# Nanobody design against an Acidobacteriota alpha/beta hydrolase

The target is an alpha/beta hydrolase from an Acidobacteriota bacterium.

Target sequence: MEQKVLLLHGMGRTRGSLRNAARRLEALGWHTRRVGYPSLTRPIERLAEHVAEKIRGETARLHFVTHSLGGLVLRRLLHSHRPVNLGRVVMLAPPNRGSRLARRLSRVGRVVPAVRQLALSEEELARLLGPIDFELLVVAGTRGVGPLRWLDTTASDGIVTVDETFAGRFGDTFVVRRGHTFIMNSPEVLARIDQFLREGSG

Starting nanobody, numbered sequentially along the chain: EVQLQASGGGLVQPGGSLRLSCAASGISLSVVNLSWYRQAPGKQREVVATIPRSGYKAYQDSVEGRFTISRDMAKNTVYLQMNSLKPEDTAVYFCNARLFGRRARDYWGQGTQVTVSS

Predicted complex (target, then binder):
Amino acid sequence: MEQKVLLLHGMGRTRGSLRNAARRLEALGWHTRRVGYPSLTRPIERLAEHVAEKIRGETARLHFVTHSLGGLVLRRLLHSHRPVNLGRVVMLAPPNRGSRLARRLSRVGRVVPAVRQLALSEEELARLLGPIDFELLVVAGTRGVGPLRWLDTTASDGIVTVDETFAGRFGDTFVVRRGHTFIMNSPEVLARIDQFLREGSG
Amino acid sequence: EVQLQASGGGLVQPGGSLRLSCAASGISLSVVNLSWYRQAPGKQREVVATIPRSGYKAYQDSVEGRFTISRDMAKNTVYLQMNSLKPEDTAVYFCNARLFGRRARDYWGQGTQVTVSS
């Protein structure tokens, strides 16, 4: 049975941000594909449509590894354009409950559409993204540099708190002492991803 | 013990229809994602249609518009309505229930043969 790992980048990033993670997963025997989307210009539902069109026709079992916003784009994709061949999902630092940082930024100025959606109430966001009806590993960071360190002492990767990721609520959880931006480059994170993609929930 | 019993296969002419059924026991359909798979001789088993517990249906491109997956929660049964059948739809069809979460597991039914031939 053929399998692929699709990688979805975060806010303000491109497919290139996941190049190292893709290379390392390929060294572990995975066939990978990085899928880009215009994270700065469209709301999440349109980003999900964009990804759905790019992956149309894939016949292999599709696992997903997502970073940050990419996890929410994927949730919407699975809610409205679910591939028939879905495998397992790993979300790296996903703001699944929204983002207190996004709520603060939205109060002080205009933000891009997807950031505005991270400021929605948890209930509004859940309606947009749909239920979690797939095998999930959440990876959350606790050591970051970024604006969240100015706001409080809540465990976070500097941008997204552990609590905001759904860590401990759904699926498996792996917490690491890494920051938000490069969490996917950590060897221990990549080893955990590989184990989960091969063995599923433990 | 979880059991899935697939039935409804048979021989049909091109353009014909069949309805496959898969009765589940030992597990509620409300807690699983349900799929139909098929395997042609000498080929890998492939997913044809899925209905996750959320109810949003997904289909392989080659059958979209012709096949319909559905479920009856009262009868604990999942169905595959296959219309406009083609010779390339000839395969053994299997139902699958995937329980997910900390104890993710696949349960498989026995296959039912579908043959589309002139």
């Amino acid at each position: 049975m053929e399998q692929k790992v699709l990688l979805l980048h975060g806010m303000g990033r491109t497919r290139g941000s996941l190049r190292n993670a893709a290379r390392r997963l390929e060294a572990l025997g995975w066939h990978t594909r990085r899928v880009g989307y215009p994270s700065l210009t469209r709301p999440i539902e349109r980003l999900a449509e964009h990804v759905a069109e790019k992956i149309r026709g894939e016949t292999a079992r599709l696992h997903f590894v997502t970073h940050s916003l990419g996890g929410l784009v994927l949730r919407r994709l699975l809610h409205s354009h679910r591939p028939v061949n879905l495998g397992r999902v790993v979300m790296l630092a996903p703001p699944n409950r929204g983002s207190r940082l996004a709520r603060r930024l939205s109060r002080v100025g205009r933000v891009v559409p997807a950031v505005r959606q991270l400021a929605l109430s948890e209930e509004e966001l859940a309606r947009l993204l749909g239920p979690i009806d797939f095998e999930l590993l959440v990876v959350a960071g606790t050591r970051g540099v970024g604006p969240l360190r100015w706001l409080d002492t809540t465990a976070s990767d500097g941008i997204v708190t552990v609590d905001e990721t759904f860590a401990g609520r759904f699926g498996d959880t792996f917490v690491v002492r890494r920051g938000h931006t490069f969490i996917m480059n950590s060897p221990e994170v990549l080893a955990r991803i590989d184990q989960f993609l091969r063995e599923g929930s433990g | 013990e979880v059991q899935l019993q697939a039935s409804g296969g048979g021989l049909v002419q091109p353009g014909g229809s069949l309805r496959l059924s898969c009765a589940a026991s030992g597990i509620s359909l409300s807690v699983v994602n349900l799929s139909w798979y098929r395997q042609a001789p000498g080929k890998q088993r492939e997913v044809v249609a899925t209905i996750p517990r959320s109810g949003y249906k997904a289909y392989q491109d080659s059958v979209e518009g012709r096949f319909t997956i559905s479920r009856d929660m009262a009868k604990n049964t999942v169905y595959l309505q296959m219309n406009s059948l083609k010779p390339e739809d000839t395969a053994v069809y299997f139902c699958n229930a995937r329980l997910f979460g900390r104890r993710a597991r696949d349960y498989w039914g026995q296959g039912t043969q579908v043959t589309v031939s002139s």

All structures, and all judgments of whether an edit strengthens, weakens or preserves binding, are computed rather than measured.

## 1. Y56F

The binder's Y56, in CDR2, rests against H79 in a helix of the target. Y56F removes its hydroxyl, and in the prediction this seems not to matter for binding. The phenylalanine still meets H79 and also touches S80, suggesting that the ring alone can maintain this contact. The starting design remains the current lead.

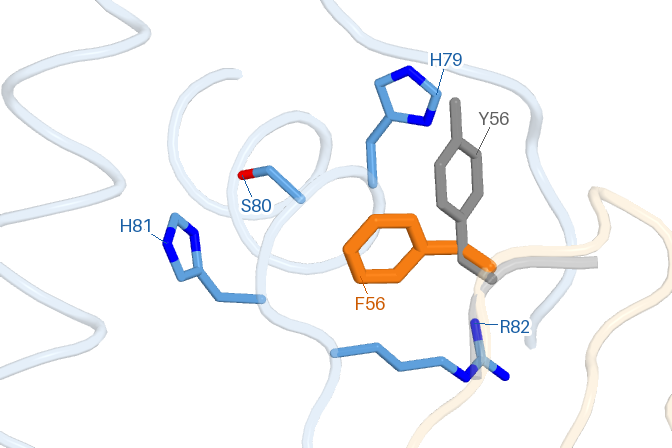
Y56F beside the target's H79, S80, H81 and R82, with the old side chain gray, the new one orange and target residues blue. These views use one predicted model apiece and draw its polar contacts as dashes; only those that persist from model to model count as bonds in the text.

## 2. A58I and G101W

The binder's A58, in CDR2, lies against the target's V84, while G101, in CDR3, hydrogen-bonds through its backbone to the target's S201. The predicted effect of A58I with G101W is strongly unfavorable. The nanobody can no longer be placed reliably on the target. Both edits add bulk where there may be little room, but either could be responsible. Neither is kept.

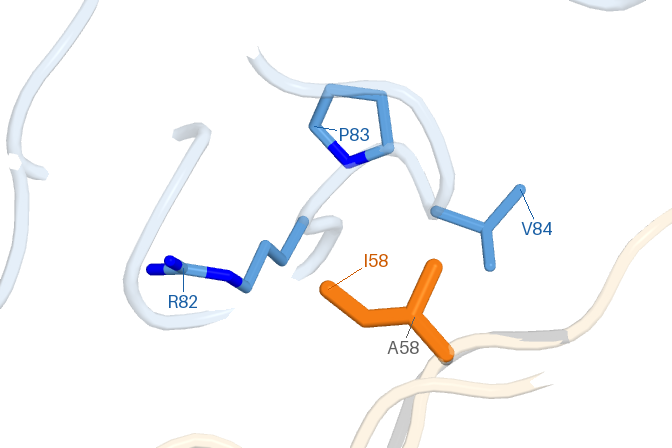
A58I near the target's R82, P83 and V84, with the variant laid onto the earlier pose.

## 3. P52R and G101W

Here G101W, at the S201 contact, is paired with P52R, which replaces a CDR2 proline nestled against the target's R82 and D133. In this variant, the modelled interaction is greatly weakened, and no dependable pose emerges. An arginine might crowd or repel R82, although the tryptophan, shared with the previous design, could explain both results. Both edits are dropped.

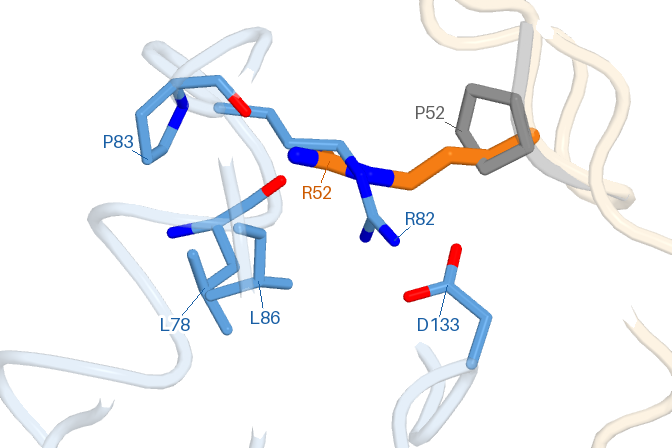
P52R overlaid on the earlier pose, among the target's L78, R82, P83, L86 and D133.

## 4. R53K

The binder's R53, in CDR2, hydrogen-bonds to the backbone of the target's I132. With R53K, predicted binding stays put. The lysine lies against the target's D133 instead, and the binder's G101 loses its bond to S201. Neither lost bond appears essential, perhaps because the new contact compensates. The current lead retains R53.

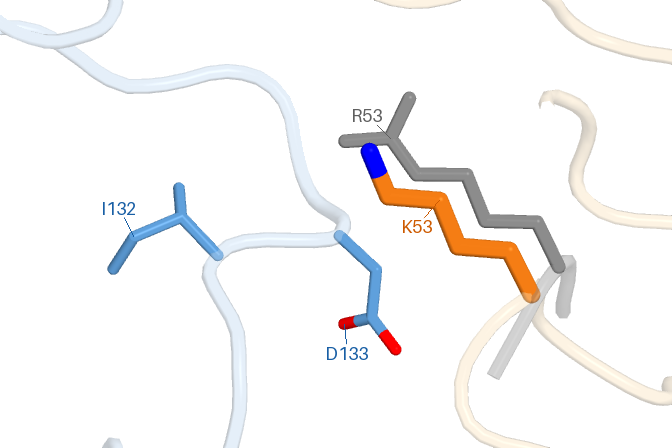
R53K beside the target's I132 and D133.

## 5. N33D and F100S

The binder's N33, in CDR1, hydrogen-bonds to the backbone of the target's D133, and F100, in CDR3, grazes the target loop from I132 to E135. Together, N33D and F100S are predicted to hurt binding badly, leaving the pose uncertain. Aspartate lacks asparagine's hydrogen-bond donor and brings negative charge toward an acidic loop, while serine gives up a broad nonpolar surface. Their effects cannot be separated, and neither is kept.

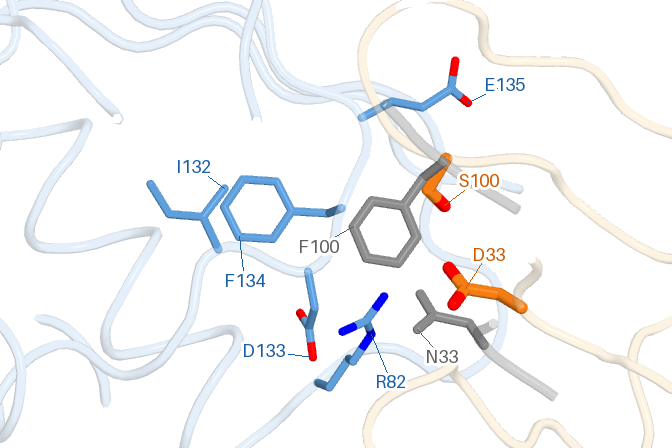
F100S and N33D with the target's R82, I132, D133, F134 and E135.

## 6. A104P

The binder's A104, in CDR3, sits against the target's E135. A104P has essentially no predicted effect. Proline preserves that contact, the backbone bond to the target's S201 passes from the binder's G101 to R102, and Y56 picks up the target's H81. The loop seems to accommodate the rigid ring by trading contacts. The current lead is unchanged.

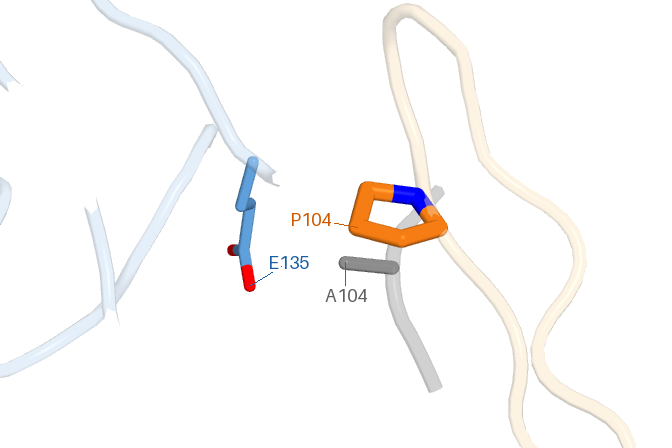
A104P against the target's E135.

## 7. A104R

A104R replaces the same alanine, next to the target's E135, with a long, positively charged side chain. The computed interaction is roughly preserved. The arginine forms a salt bridge with E135 but also approaches the target's positive R88, and the binder's G101 lets go of S201. Attraction and repulsion may largely cancel, so a new salt bridge need not be a net gain. Alanine stays.

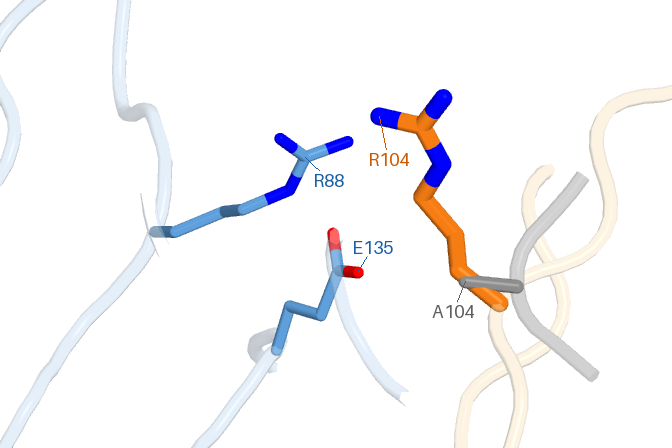
A104R with the target's R88 and E135.

## 8. T50Y

The binder's T50, in CDR2, makes only glancing contact with the target's V84. With T50Y, predicted binding falls steeply, and the model finds no convincing placement. A light contact need not mean spare room: the tyrosine ring is probably too large for the space beside V84. The edit is discarded.

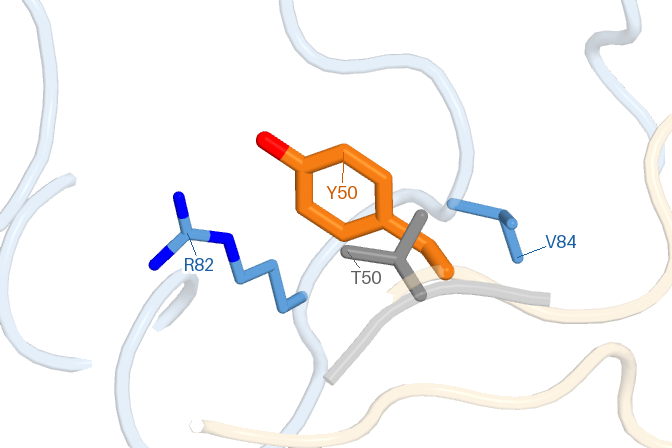
T50Y near the target's R82 and V84.

## 9. Y56R

Y56R exchanges the binder's aromatic ring against the target's H79 for a flexible chain with a charged tip. In the prediction, this seems to help binding. Arginine still lies against H79 and now hydrogen-bonds to both its side chain and its backbone. Neither tyrosine nor phenylalanine makes these bonds, which likely explain the gain, even though the binder's G101 loses its bond to S201. This design becomes the current lead.

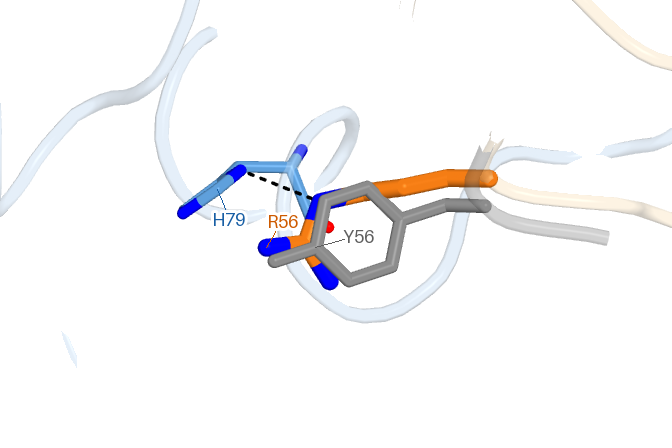
Y56R beside the target's H79.

## 10. P52L

P52L, made alone on the new lead, changes the binder proline that contacts the target's R82 and D133. The predicted effect is unfavorable, and the pose becomes unreliable. Leucine is larger and offers nothing polar to these charged neighbours, so it may fit poorly between them. The edit is not kept.

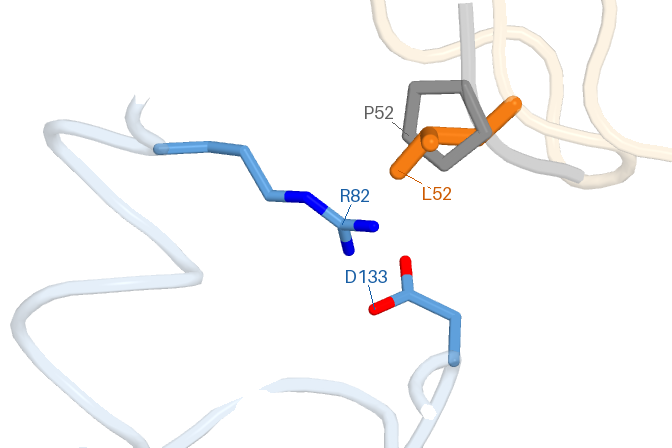
P52L near the target's R82 and D133.

## 11. P52T and R102G

P52T alters the same contact with the target's R82 and D133, while R102G removes a CDR3 side chain that only brushes the target's S201. In this variant, the predicted interaction is greatly strengthened.

Threonine keeps both of proline's contacts and adds a hydrogen bond to D133. The binder's G102 lightly touches S201 and G202, and R56 gains contact with the target's P131. A compact hydroxyl-bearing residue plausibly suits position 52 better than leucine or arginine, but glycine may also help by freeing CDR3, so the credit belongs to the pair. Both edits enter the current lead.

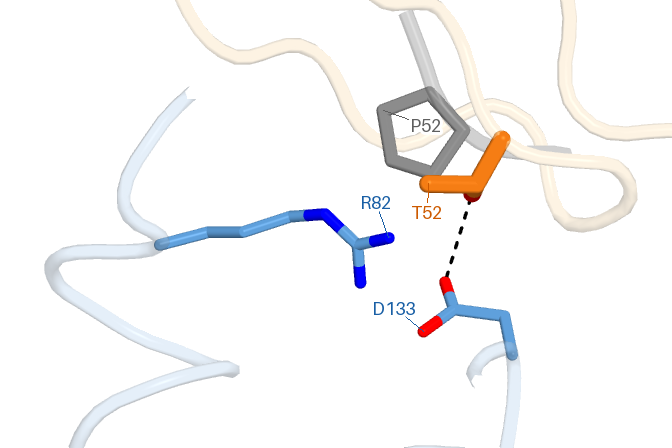
P52T with the target's R82 and D133.

## 12. A58S

In the current lead, the binder's A58 fits against the target's R82 and V84. With A58S, predicted binding drops sharply, and no trustworthy pose remains. Serine is only slightly larger than alanine, so bulk is unlikely to be the whole explanation. Its hydroxyl may be buried beside the valine without a bonding partner. Alanine is retained.

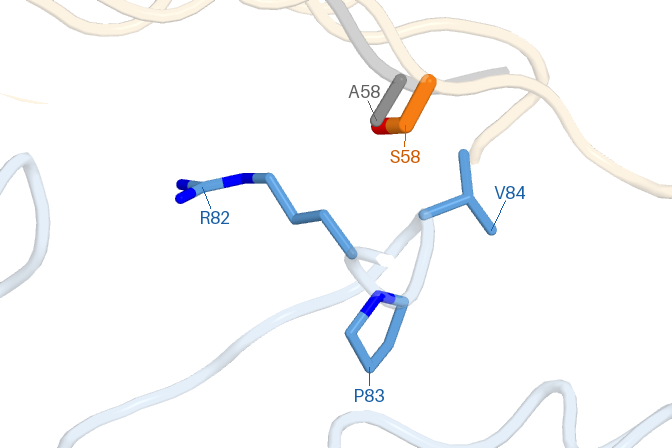
A58S near the target's R82, P83 and V84.

## 13. L99F

The binder's L99, in CDR3, has no consistent contact with the target. L99F is predicted to help binding. Phenylalanine makes no lasting contact either, but the binder's R56 gains a hydrogen bond to the backbone of the target's L78, and A104 settles against the target's S201. The effect is presumably indirect, perhaps through the shape of CDR3, though the contacts do not show how. This design becomes the current lead.

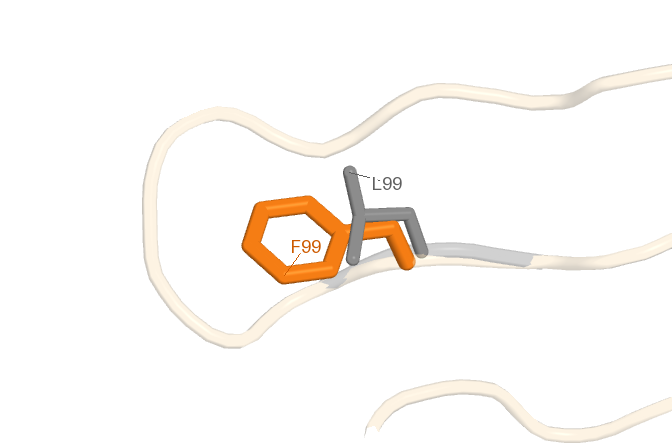
L99F, with no target residue close enough to be drawn.

## 14. S54G

The binder's S54, in CDR2, touches the target's P131 and D133 and hydrogen-bonds to the latter. S54G is computed to be strongly unfavorable. Glycine scarcely reaches D133, and the hydrogen bond is gone. The binder's R56 also shifts away from the target's R82 and onto H79, losing its bonds to the backbones of L78 and P131. Serine therefore appears both to grip the target and to organize its own loop. It stays.

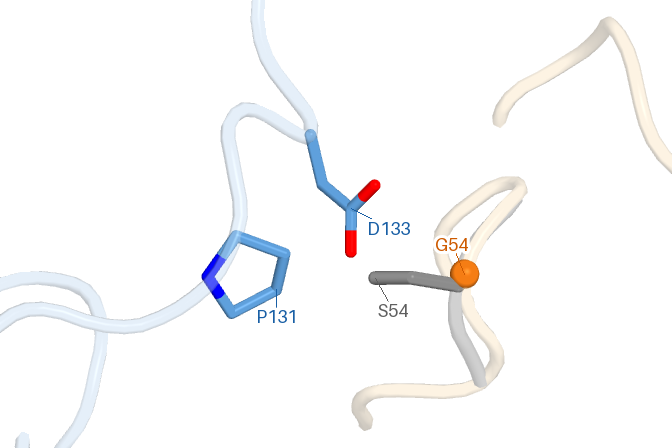
S54G beside the target's P131 and D133.

## 15. A58Q

A58Q puts a longer, polar side chain where the binder's alanine meets the target's R82 and V84. The modelled interaction is severely weakened, with no well-defined pose. Taken with the serine result, and with the less conclusive isoleucine design, this suggests a tight site that prefers a residue both small and nonpolar. The current lead stands.

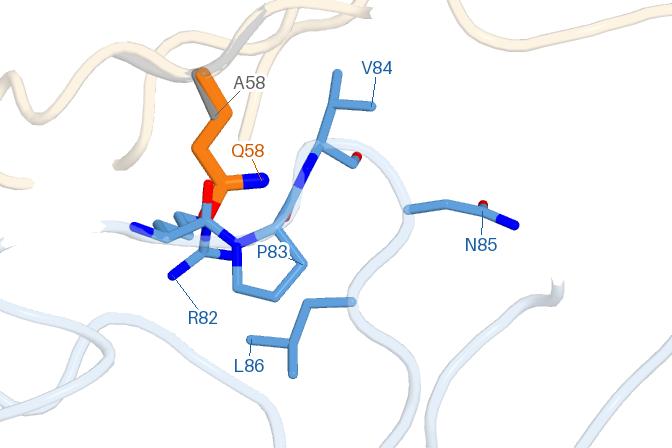
A58Q laid onto the earlier pose, near the target's R82, P83, V84, N85 and L86.

## 16. F100N

The binder's F100 now lies firmly against the target's D133, F134 and E135. With F100N, predicted binding goes down sharply, and the placement becomes doubtful. A small amide probably cannot replace the ring's broad contact with this loop. The earlier design containing F100S agrees, but this edit isolates the position. Phenylalanine is kept.

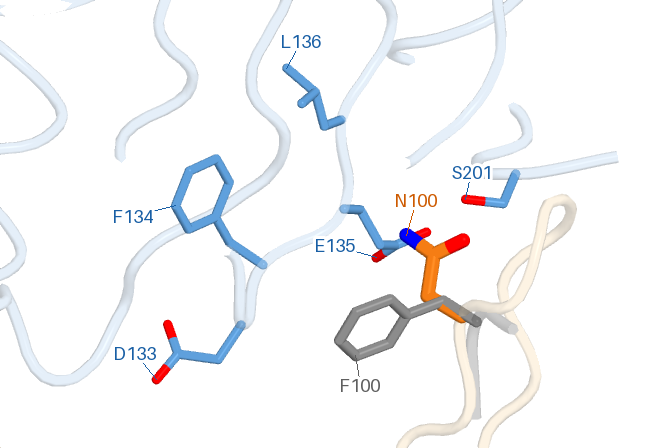
F100N overlaid on the earlier pose, beside the target's D133, F134, E135, L136 and S201.

## 17. R103T

The binder's R103, in CDR3, only skims S201 and G202 at the target's C-terminus. In the prediction, R103T seems to hurt binding. Threonine makes the same faint contacts, but over in CDR2, S54 loses its hydrogen bond to the target's D133 and R56 leans onto H79. That lost bond may account for the decline, although the local contacts do not explain the shift. The edit is set aside.

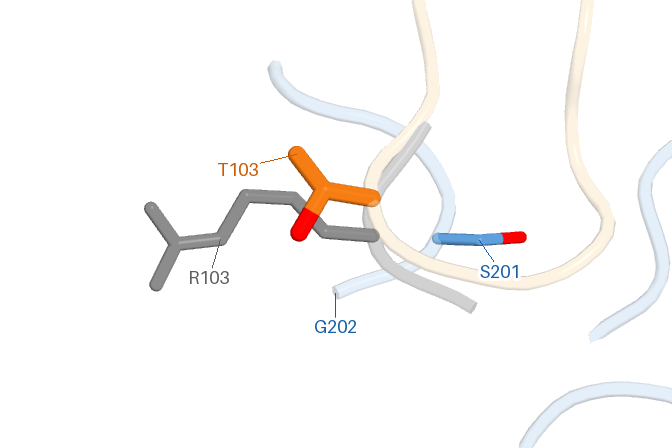
R103T near the target's S201 and G202.

## 18. S54T and G102A

S54T adds a methyl group to the binder serine that touches the target's P131 and bonds to D133. G102A adds another at the light contact with the target's S201 and G202. The pair is predicted to be unfavorable. Both positions keep their contacts, including the hydrogen bond, and the binder's R56 moves against H79. The contacts offer no clear explanation; slight crowding at 54 or lost flexibility at 102 are both possible. Neither edit is kept.

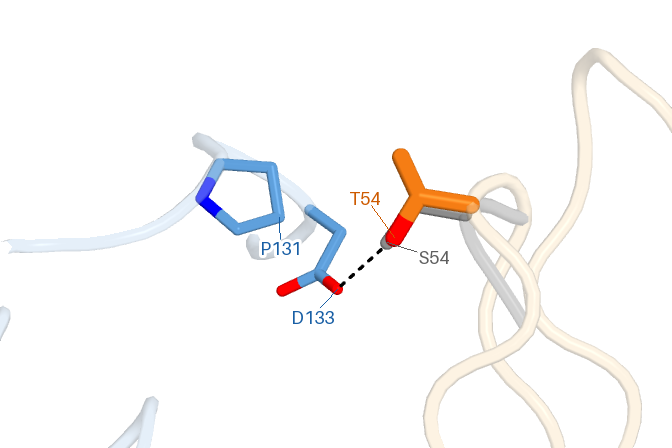
S54T beside the target's P131 and D133.

## The final design

The best design overall is design 13, which carries P52T, Y56R, L99F and R102G. It is predicted to bind far better than the starting nanobody, with a confidently modelled interface.

Final sequence: EVQLQASGGGLVQPGGSLRLSCAASGISLSVVNLSWYRQAPGKQREVVATITRSGRKAYQDSVEGRFTISRDMAKNTVYLQMNSLKPEDTAVYFCNARFFGGRARDYWGQGTQVTVSS

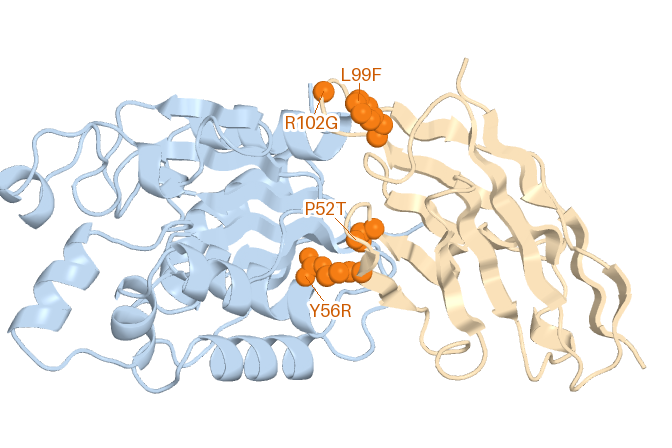
The final complex, with the target pale blue, the binder pale orange and the side chains that differ from the start shown as orange spheres.

## What this target wants from a binder

The predictions favor a cluster of hydrogen-bond donors around the target's D133. The binder's T52 and S54 bond to its side chain, N33 to its backbone, and R53 to the backbone of neighbouring I132, though lysine serves about as well at 53. At binder position 56, arginine is preferred to an aromatic ring. In the final model it forms a salt bridge with D133 and bonds to H79 and the backbones of L78 and P131, despite lying near the target's positive R82.

Nonpolar contacts support this network. The predictions favor alanine at binder position 58, against the target's R82 and V84, and phenylalanine at 100, across the target's D133 to E135. The binder's V47 covers V84 and N85, Y37 hydrogen-bonds to R61, and R98 pairs with E135, although none of these three was varied. Within CDR3, the preferred combination includes F99, G102 and R103, whose effects may be indirect and, for glycine, are not isolated. Position 104 tolerated proline and arginine in the starting design.

The predictions argue against tyrosine at binder position 50, leucine at 52, glycine at 54, polar residues at 58 and small polar replacements for F100. Tryptophan at 101 and aspartate at 33 remain suspect, but each appears only alongside another edit.